# Mutating a minibinder against a GNAT acetyltransferase

The target is a GNAT family N-acetyltransferase from Paenibacillaceae, and the binder is a 68-residue helical miniprotein. Every structure and every shift in binding described here comes from computation, with nothing measured at the bench.

Target sequence: MAELHYRSAGAADVPLLAEMNQELIRDEGSRNKMSLAELAQRMAGWLGAKEWEARLLLCGEEAVGYALYQYREQGAEAYLRQYMIRREYRNRGYGLAGIRLLRERLGDVPTLSLDVLDANAAGRRFWARAGFVPDYIHMRLEQSRPADPDLGRAPNPPSDDSACFDPSVQ

Starting design: MKLSKNPDEWTEEDWERLREAAREREGEFVLPLFDAFREEMKEEGWSEFKEQKKRFLKLFVGVDIDDL

Predicted starting complex, target first:
Amino acid sequence: MAELHYRSAGAADVPLLAEMNQELIRDEGSRNKMSLAELAQRMAGWLGAKEWEARLLLCGEEAVGYALYQYREQGAEAYLRQYMIRREYRNRGYGLAGIRLLRERLGDVPTLSLDVLDANAAGRRFWARAGFVPDYIHMRLEQSRPADPDLGRAPNPPSDDSACFDPSVQ
Amino acid sequence: MKLSKNPDEWTEEDWERLREAAREREGEFVLPLFDAFREEMKEEGWSEFKEQKKRFLKLFVGVDIDDL
């Protein structure tokens, strides 16, 4: 198996990152409706900002996924906003291996954190296997309608594409 | 105008025409991104991360290197 490693993303990688971001949005069930061009623009913005790191996960020369994360709390926390393995590379162990490599890269940073939609069961299972534990629950009450048993479902937050699941890990 | 199959041979005029093509295709937002792409090409050359560079040109500039 070719060696798995990260490299920093550049401007030339924005199309690929935007396509992977679009796939992530679809797979996690996000309500994010940004076009490919809008996703590319947002990704370019992150690449230009000091507190964000965008890294391609490569197997040999093949991009198999990416990680986008932000340092917080003066470096005490790395917040993983986006993480995904491309669909064609799933079920090969790259998801968990990519998280191990990311942790090695982060070194002494005490906390790696993320958000995952409650409705994203596959993502929640993946992150549990990766060693993450729940911290808090975000709850919403929509006041646009009378109380209704069906209103118990939590709506997806706008633009929340912060976590990926990799149903193909096994 | 004829564009070389080897982007390492592109002239200043070539790059300016490509920049305008990107703007016409995607609008003003693309220009800082295109300029960063050009700097990466200058530093790395065409061969480094070639497939990503091909994809960039095709998506944002409308140029398919394989068709030149």

The starting design lays its second and third helices against two helical stretches of the target, A11 to E19 and L36 to A44. From binder helix 2, F29 rests against target Q41, L33 against A11, V14 and A44, and F37 against A12, while E40 hydrogen-bonds to the backbone of A11 and A12. Binder F49, in the loop that follows, meets target R7.

From binder helix 3, Q52 touches target A12, and R55 lies along P15 and L16 and forms a salt bridge with E19. Binder F56, L59 and F60 gather around target P15. Each mutant is built on, and compared with, the best design so far, which we call the parent.

1. With Q52N, the binder is predicted to outperform the parent. The glutamine in binder helix 3 leans on target A12, whereas asparagine, one methylene shorter, hydrogen-bonds to target D13. The shorter reach seems to place the amide where the aspartate can use it. Q52N is carried forward.

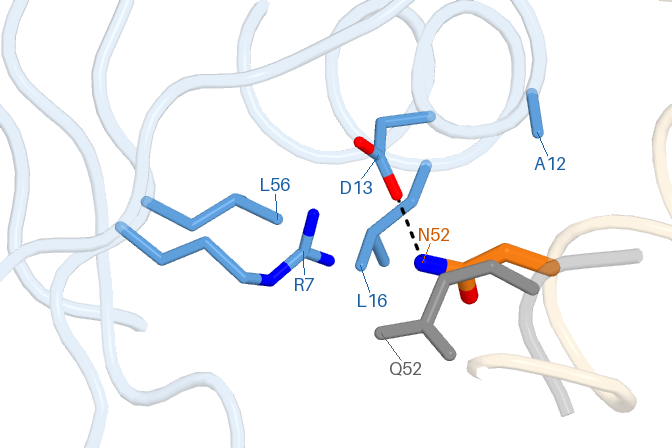
Q52N near target R7, A12, D13 and L16, with the old side chain in gray, the new one in orange and target residues in blue. The close-ups each come from a single predicted structure, whose polar contacts are dashed; a bond that most other predictions lack is treated as absent in the text.

2. Put F56Q into the binder and predicted affinity falls sharply. The phenylalanine in helix 3 covers target A11, A12 and P15, and without it the model cannot place the binder reliably. A flexible polar amide is probably a poor cover for two methyl groups and a proline ring.

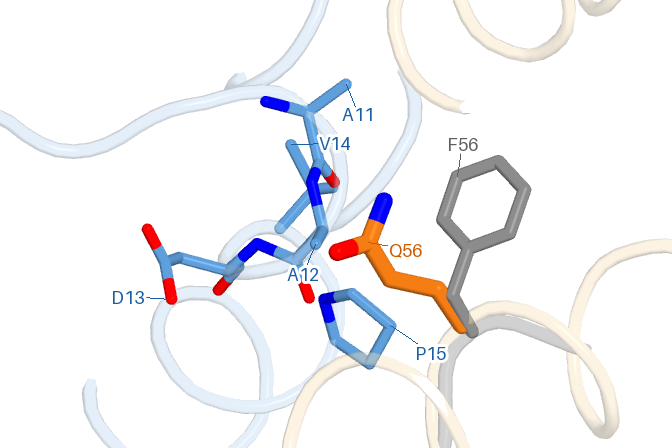
F56Q laid onto the parent's pose, beside target residues A11 to P15.

3. For the R55P mutant, we'd expect binding to be far weaker than the parent's. The long arginine side chain lies across target P15 and L16, while the mutant has no dependable docked structure. Proline cannot reach as far and lacks a backbone NH, so it may also distort helix 3.

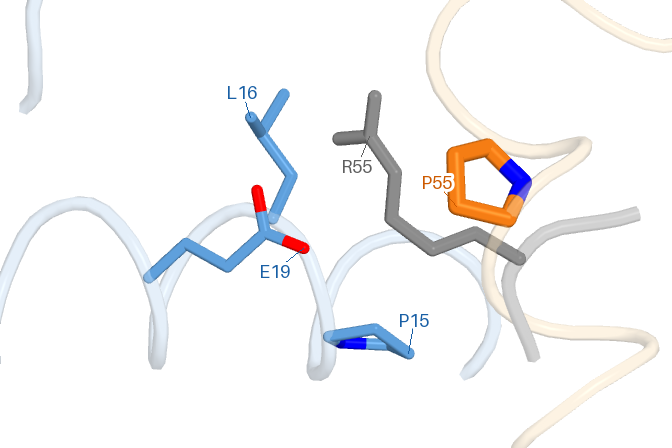
R55P laid onto the parent's pose, with target P15, L16 and E19.

4. Predicted binding with L33M worsens. Leucine in binder helix 2 touches target A11, V14 and A44, bridging the two target helices. Methionine keeps V14 and A44 but loses A11, which suggests that leucine's branched tip fills this spot better than a straight chain does.

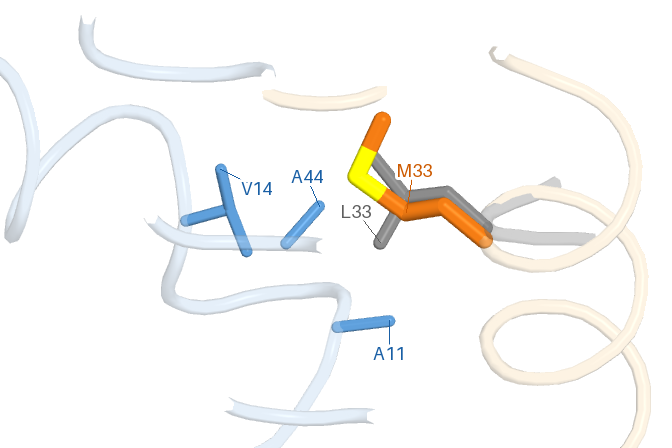
L33M with target A11, V14 and A44.

5. Together, K53M and F56W greatly weaken computed binding. In the parent's helix 3, K53 only grazes target A12, while F56 sits on A11, A12 and P15. The mutant's position on the target is uncertain. Tryptophan may be too bulky here, but its effect cannot be separated from that of K53M.

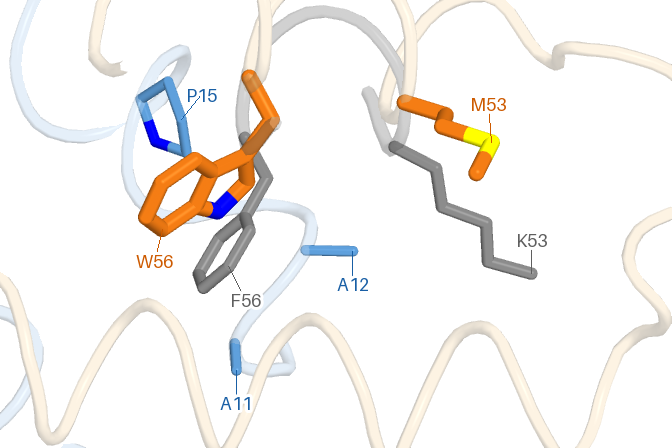
F56W and K53M with target A11, A12 and P15.

6. The forecast for F37M with F49M is a large setback. The methionines keep the partners the phenylalanines had, target A12 for binder position 37 and target R7 for position 49, so the contacts don't explain the drop. Flat, rigid rings may fit more snugly than flexible chains, though this mutant cannot say which swap matters.

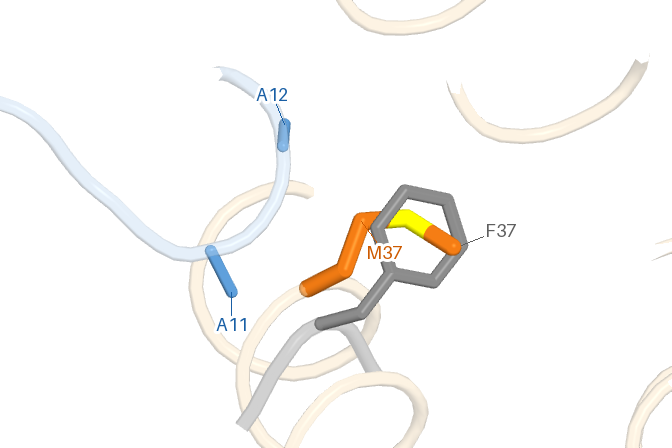
F37M with target A11 and A12.

7. Carrying F29L and F37L, the binder is predicted to fall far short of the parent. L37 still meets target A12, but L29 hardly reaches Q41, where the phenylalanine rested. Elsewhere, binder F56 loses target A12 and binder F60 loses V14. Shrinking both helix 2 side chains appears to loosen the fit of helix 3 as well.

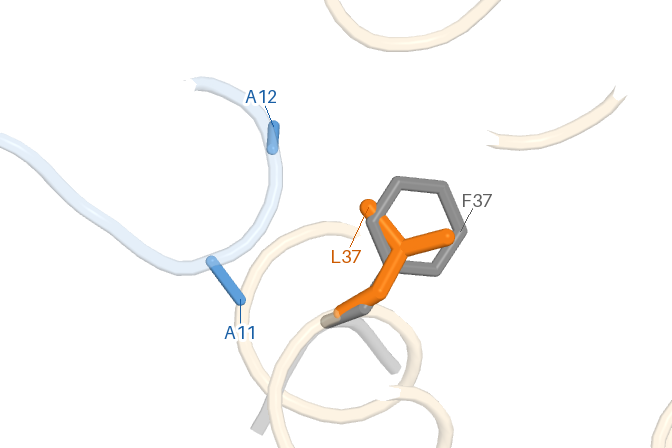
F37L with target A11 and A12.

8. When E40A and K53L go in together, modelled affinity drops steeply. No convincing complex emerges. Binder K53 only brushes target A12, but E40 lies against G10 and A11 and hydrogen-bonds to the backbone of A11 and A12. Alanine cannot make those bonds, so E40A is the likelier cause, although this pair does not isolate it.

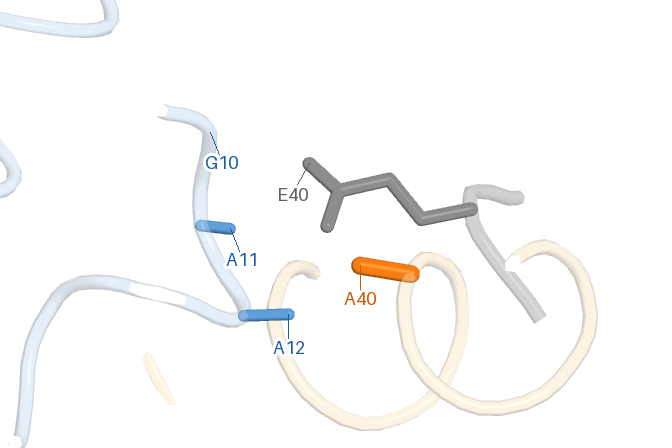
E40A with target G10, A11 and A12.

9. For F37E, expected binding is much weaker than the parent's. The ring that covers target A12 gives way to a carboxylate, and the binder no longer docks in a trustworthy way. A charge is probably costly against this nonpolar spot, especially with target D13 next door.

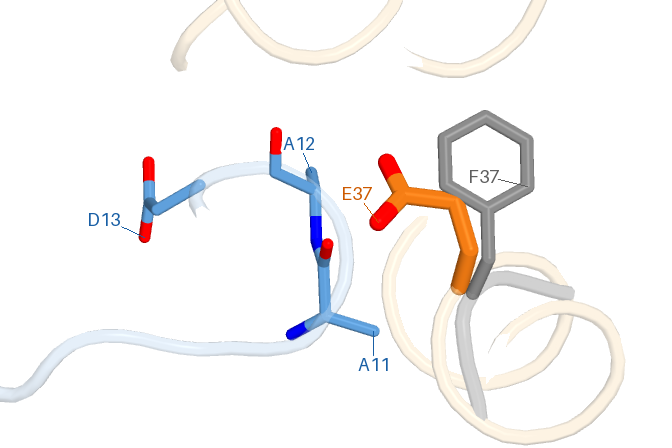
F37E laid onto the parent's pose, with target A11, A12 and D13.

10. Binding with F37W worsens greatly in the prediction. Tryptophan is aromatic, like the phenylalanine on target A12, yet the model finds no reliable placement for this mutant. An aromatic ring alone is apparently not enough, and the larger indole may not fit between the binder and the target helix.

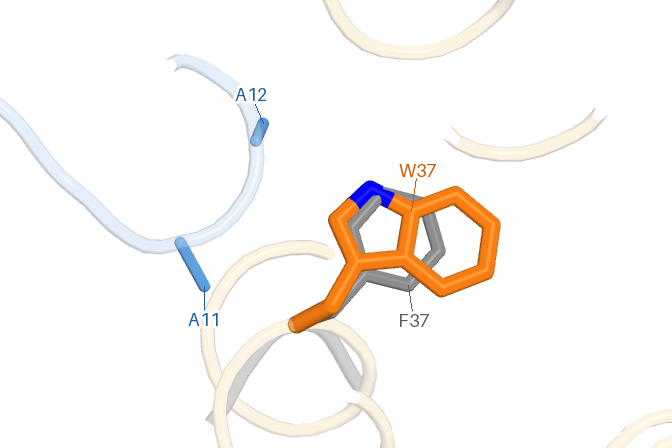
F37W with target A11 and A12.

11. N52D is predicted to weaken binding severely. The parent's asparagine hydrogen-bonds to target D13, and the mutant's pose is unresolved. Aspartate has nearly the same shape but replaces a hydrogen-bond donor with a negative charge, which would be expected to repel D13.

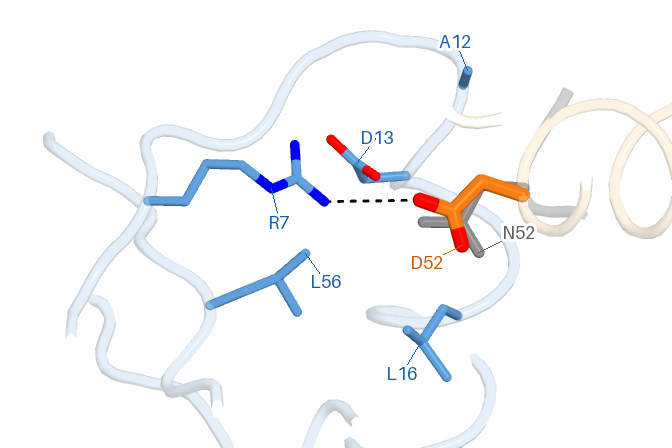
N52D with target R7, A12, D13 and L16.

12. The computed verdict on F56L is a major setback. Leucine keeps the position hydrophobic, but with the ring gone from target A11, A12 and P15, there is no credible bound structure. Since glutamine also fares badly here, the patch seems to need phenylalanine's broad, flat face as well as its nonpolar character.

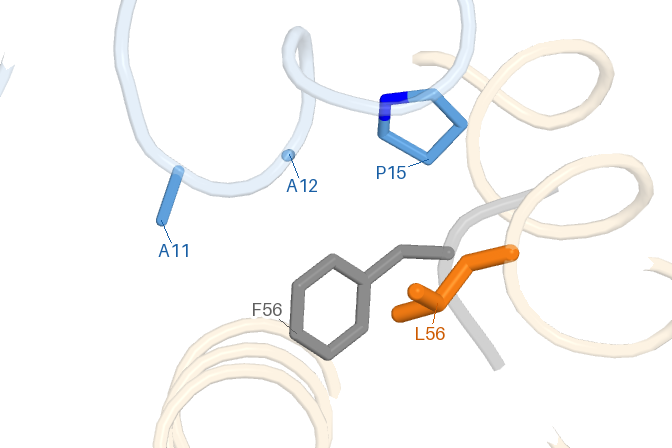
F56L with target A11, A12 and P15.

13. With F37M alone, the binder is predicted to underperform the parent. Methionine still touches target A12, so the loss may lie in how closely it fits. The drop is smaller than in mutant 6, which implies that F49M adds a cost of its own there.

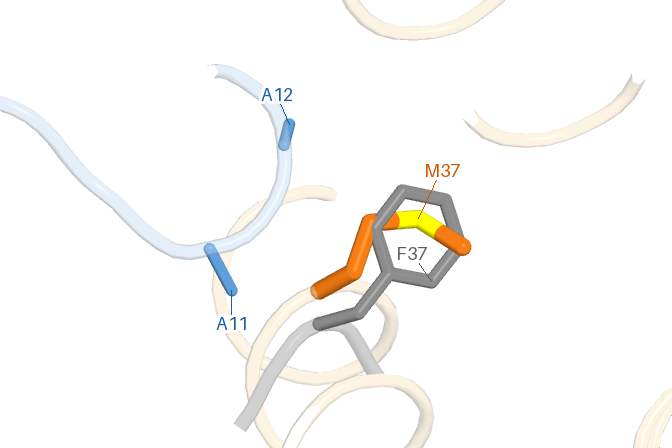
The single mutation F37M with target A11 and A12.

14. Introduce F37I and predicted affinity falls a long way. Phenylalanine's contact with target A12 gives way to a binder that the model cannot dock with any certainty. Isoleucine is short and branches next to the backbone, so it may be less able than methionine to follow the ring's reach.

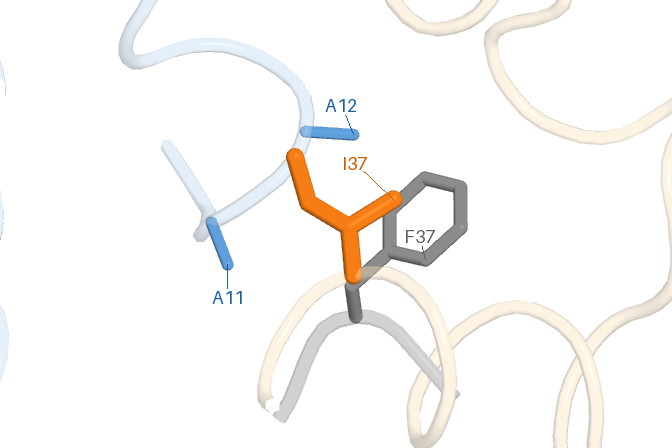
F37I with target A11 and A12.

15. We'd expect the E40T mutant to bind far more weakly than the parent. No well-defined complex is found. The glutamate sits where the target helix begins, and the exposed backbone NH groups of A11 and A12 are natural partners for a carboxylate. Threonine is uncharged and probably too short to cap the helix in this way.

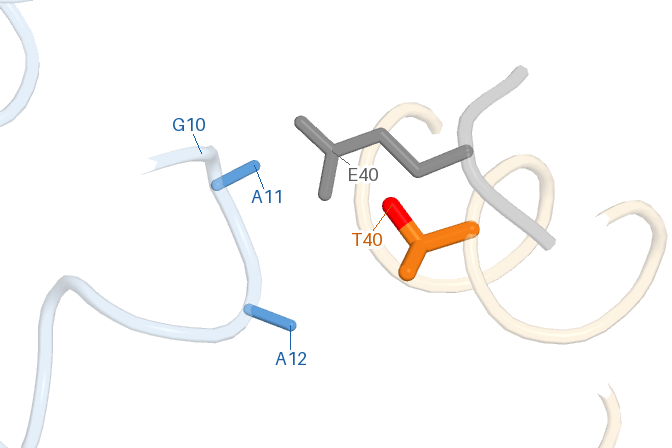
E40T with target G10, A11 and A12.

16. Modelled binding with F60W gets much worse. The phenylalanine in binder helix 3 nestles among target V14, P15 and A40. Tryptophan keeps P15 and A40 but loses V14, as though the larger ring cannot settle as deeply between the two target helices.

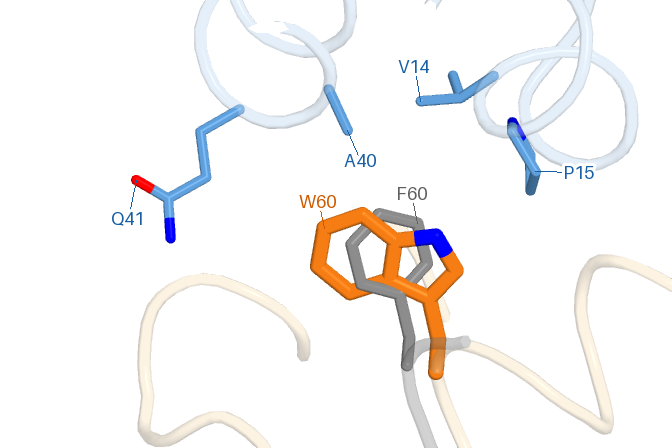
F60W with target V14, P15, A40 and Q41.

17. K53Q and L59M together strengthen predicted binding. Binder Q53 skims target A12 just as the lysine does, while M59 keeps the parent leucine's contact with P15 and also reaches L36. Binder N52 gains target A12, and binder F49 loses R7. Methionine's extra length is a plausible reason for the gain, but neither mutation is tested alone. Both are carried forward.

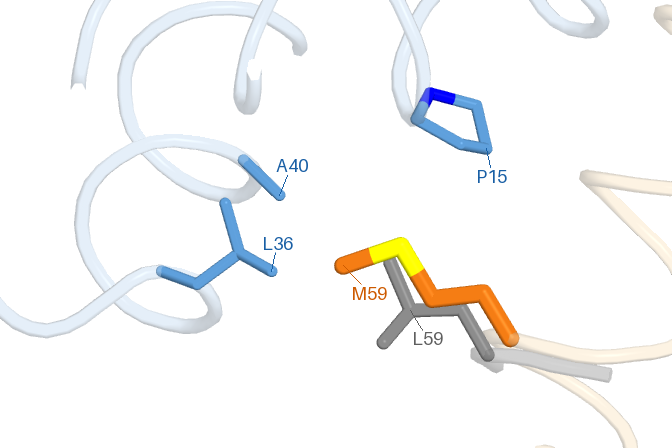
L59M with target P15, L36 and A40.

18. The prediction for E26M is an improvement. The glutamate in binder helix 1 scarcely meets target A37, whereas methionine settles against it, and a nonpolar chain is likely the better partner for an alanine methyl. Binder F29 also gains target A40, and binder M59 gains E19. E26M is kept.

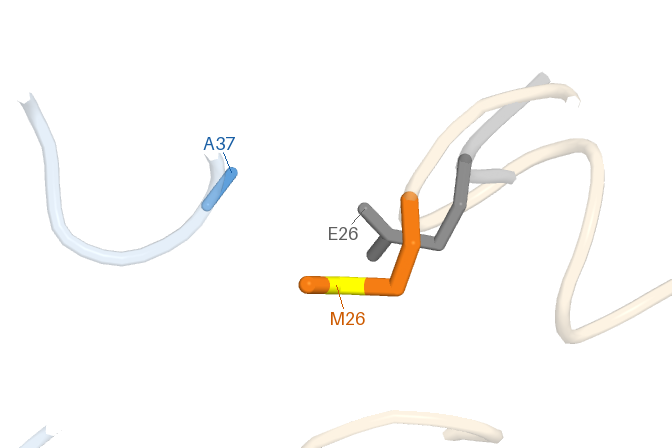
E26M with target A37.

The best design overall is mutant 18, which carries E26M, Q52N, K53Q and L59M. It is predicted to bind far better than the starting design, and its interface is modelled with confidence.

Final design: MKLSKNPDEWTEEDWERLREAARERMGEFVLPLFDAFREEMKEEGWSEFKENQKRFLKMFVGVDIDDL

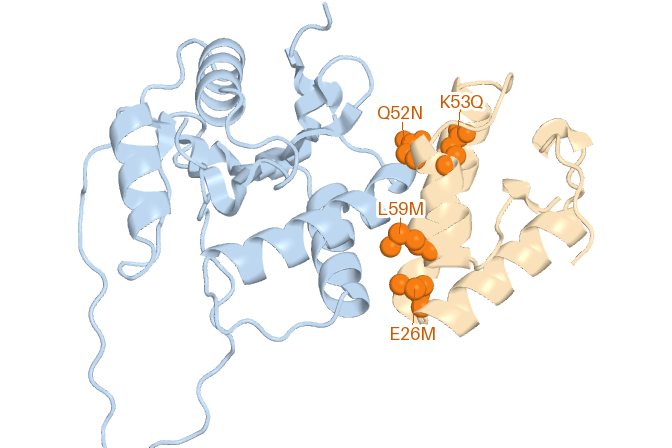
The final complex, with the target in pale blue, the binder in pale orange and the side chains that differ from the start as orange spheres.

## What this target wants from a binder

The predictions favor a closely fitted hydrophobic cover over the target's small nonpolar residues. That means phenylalanine at binder position 37 on target A12, at 56 over A11, A12 and P15, and at 60 among V14, P15 and A40. Leucine is preferred to methionine at 33, where it spans target A11, V14 and A44. Binder F29 rests on target A40 and Q41, though it is only ever replaced alongside another mutation.

Around this core, the models favor well-placed polar groups: glutamate at binder position 40 to cap the target backbone at A11 and A12, and asparagine at 52 to bond with D13. Binder R55 lies along target P15 and L16 and pairs with E19 in the final model, although proline is the only alternative tried. At the edges, the predictions favor methionine at 26 against target A37 and, in combination with Q53, methionine at 59 against P15 and E19.

The computed results argue against resizing the central phenylalanines, whether up to tryptophan or down to an aliphatic chain. They also disfavor polar or charged groups at binder positions 37 and 56, a short side chain at 40, proline at 55 and a negative charge facing target D13.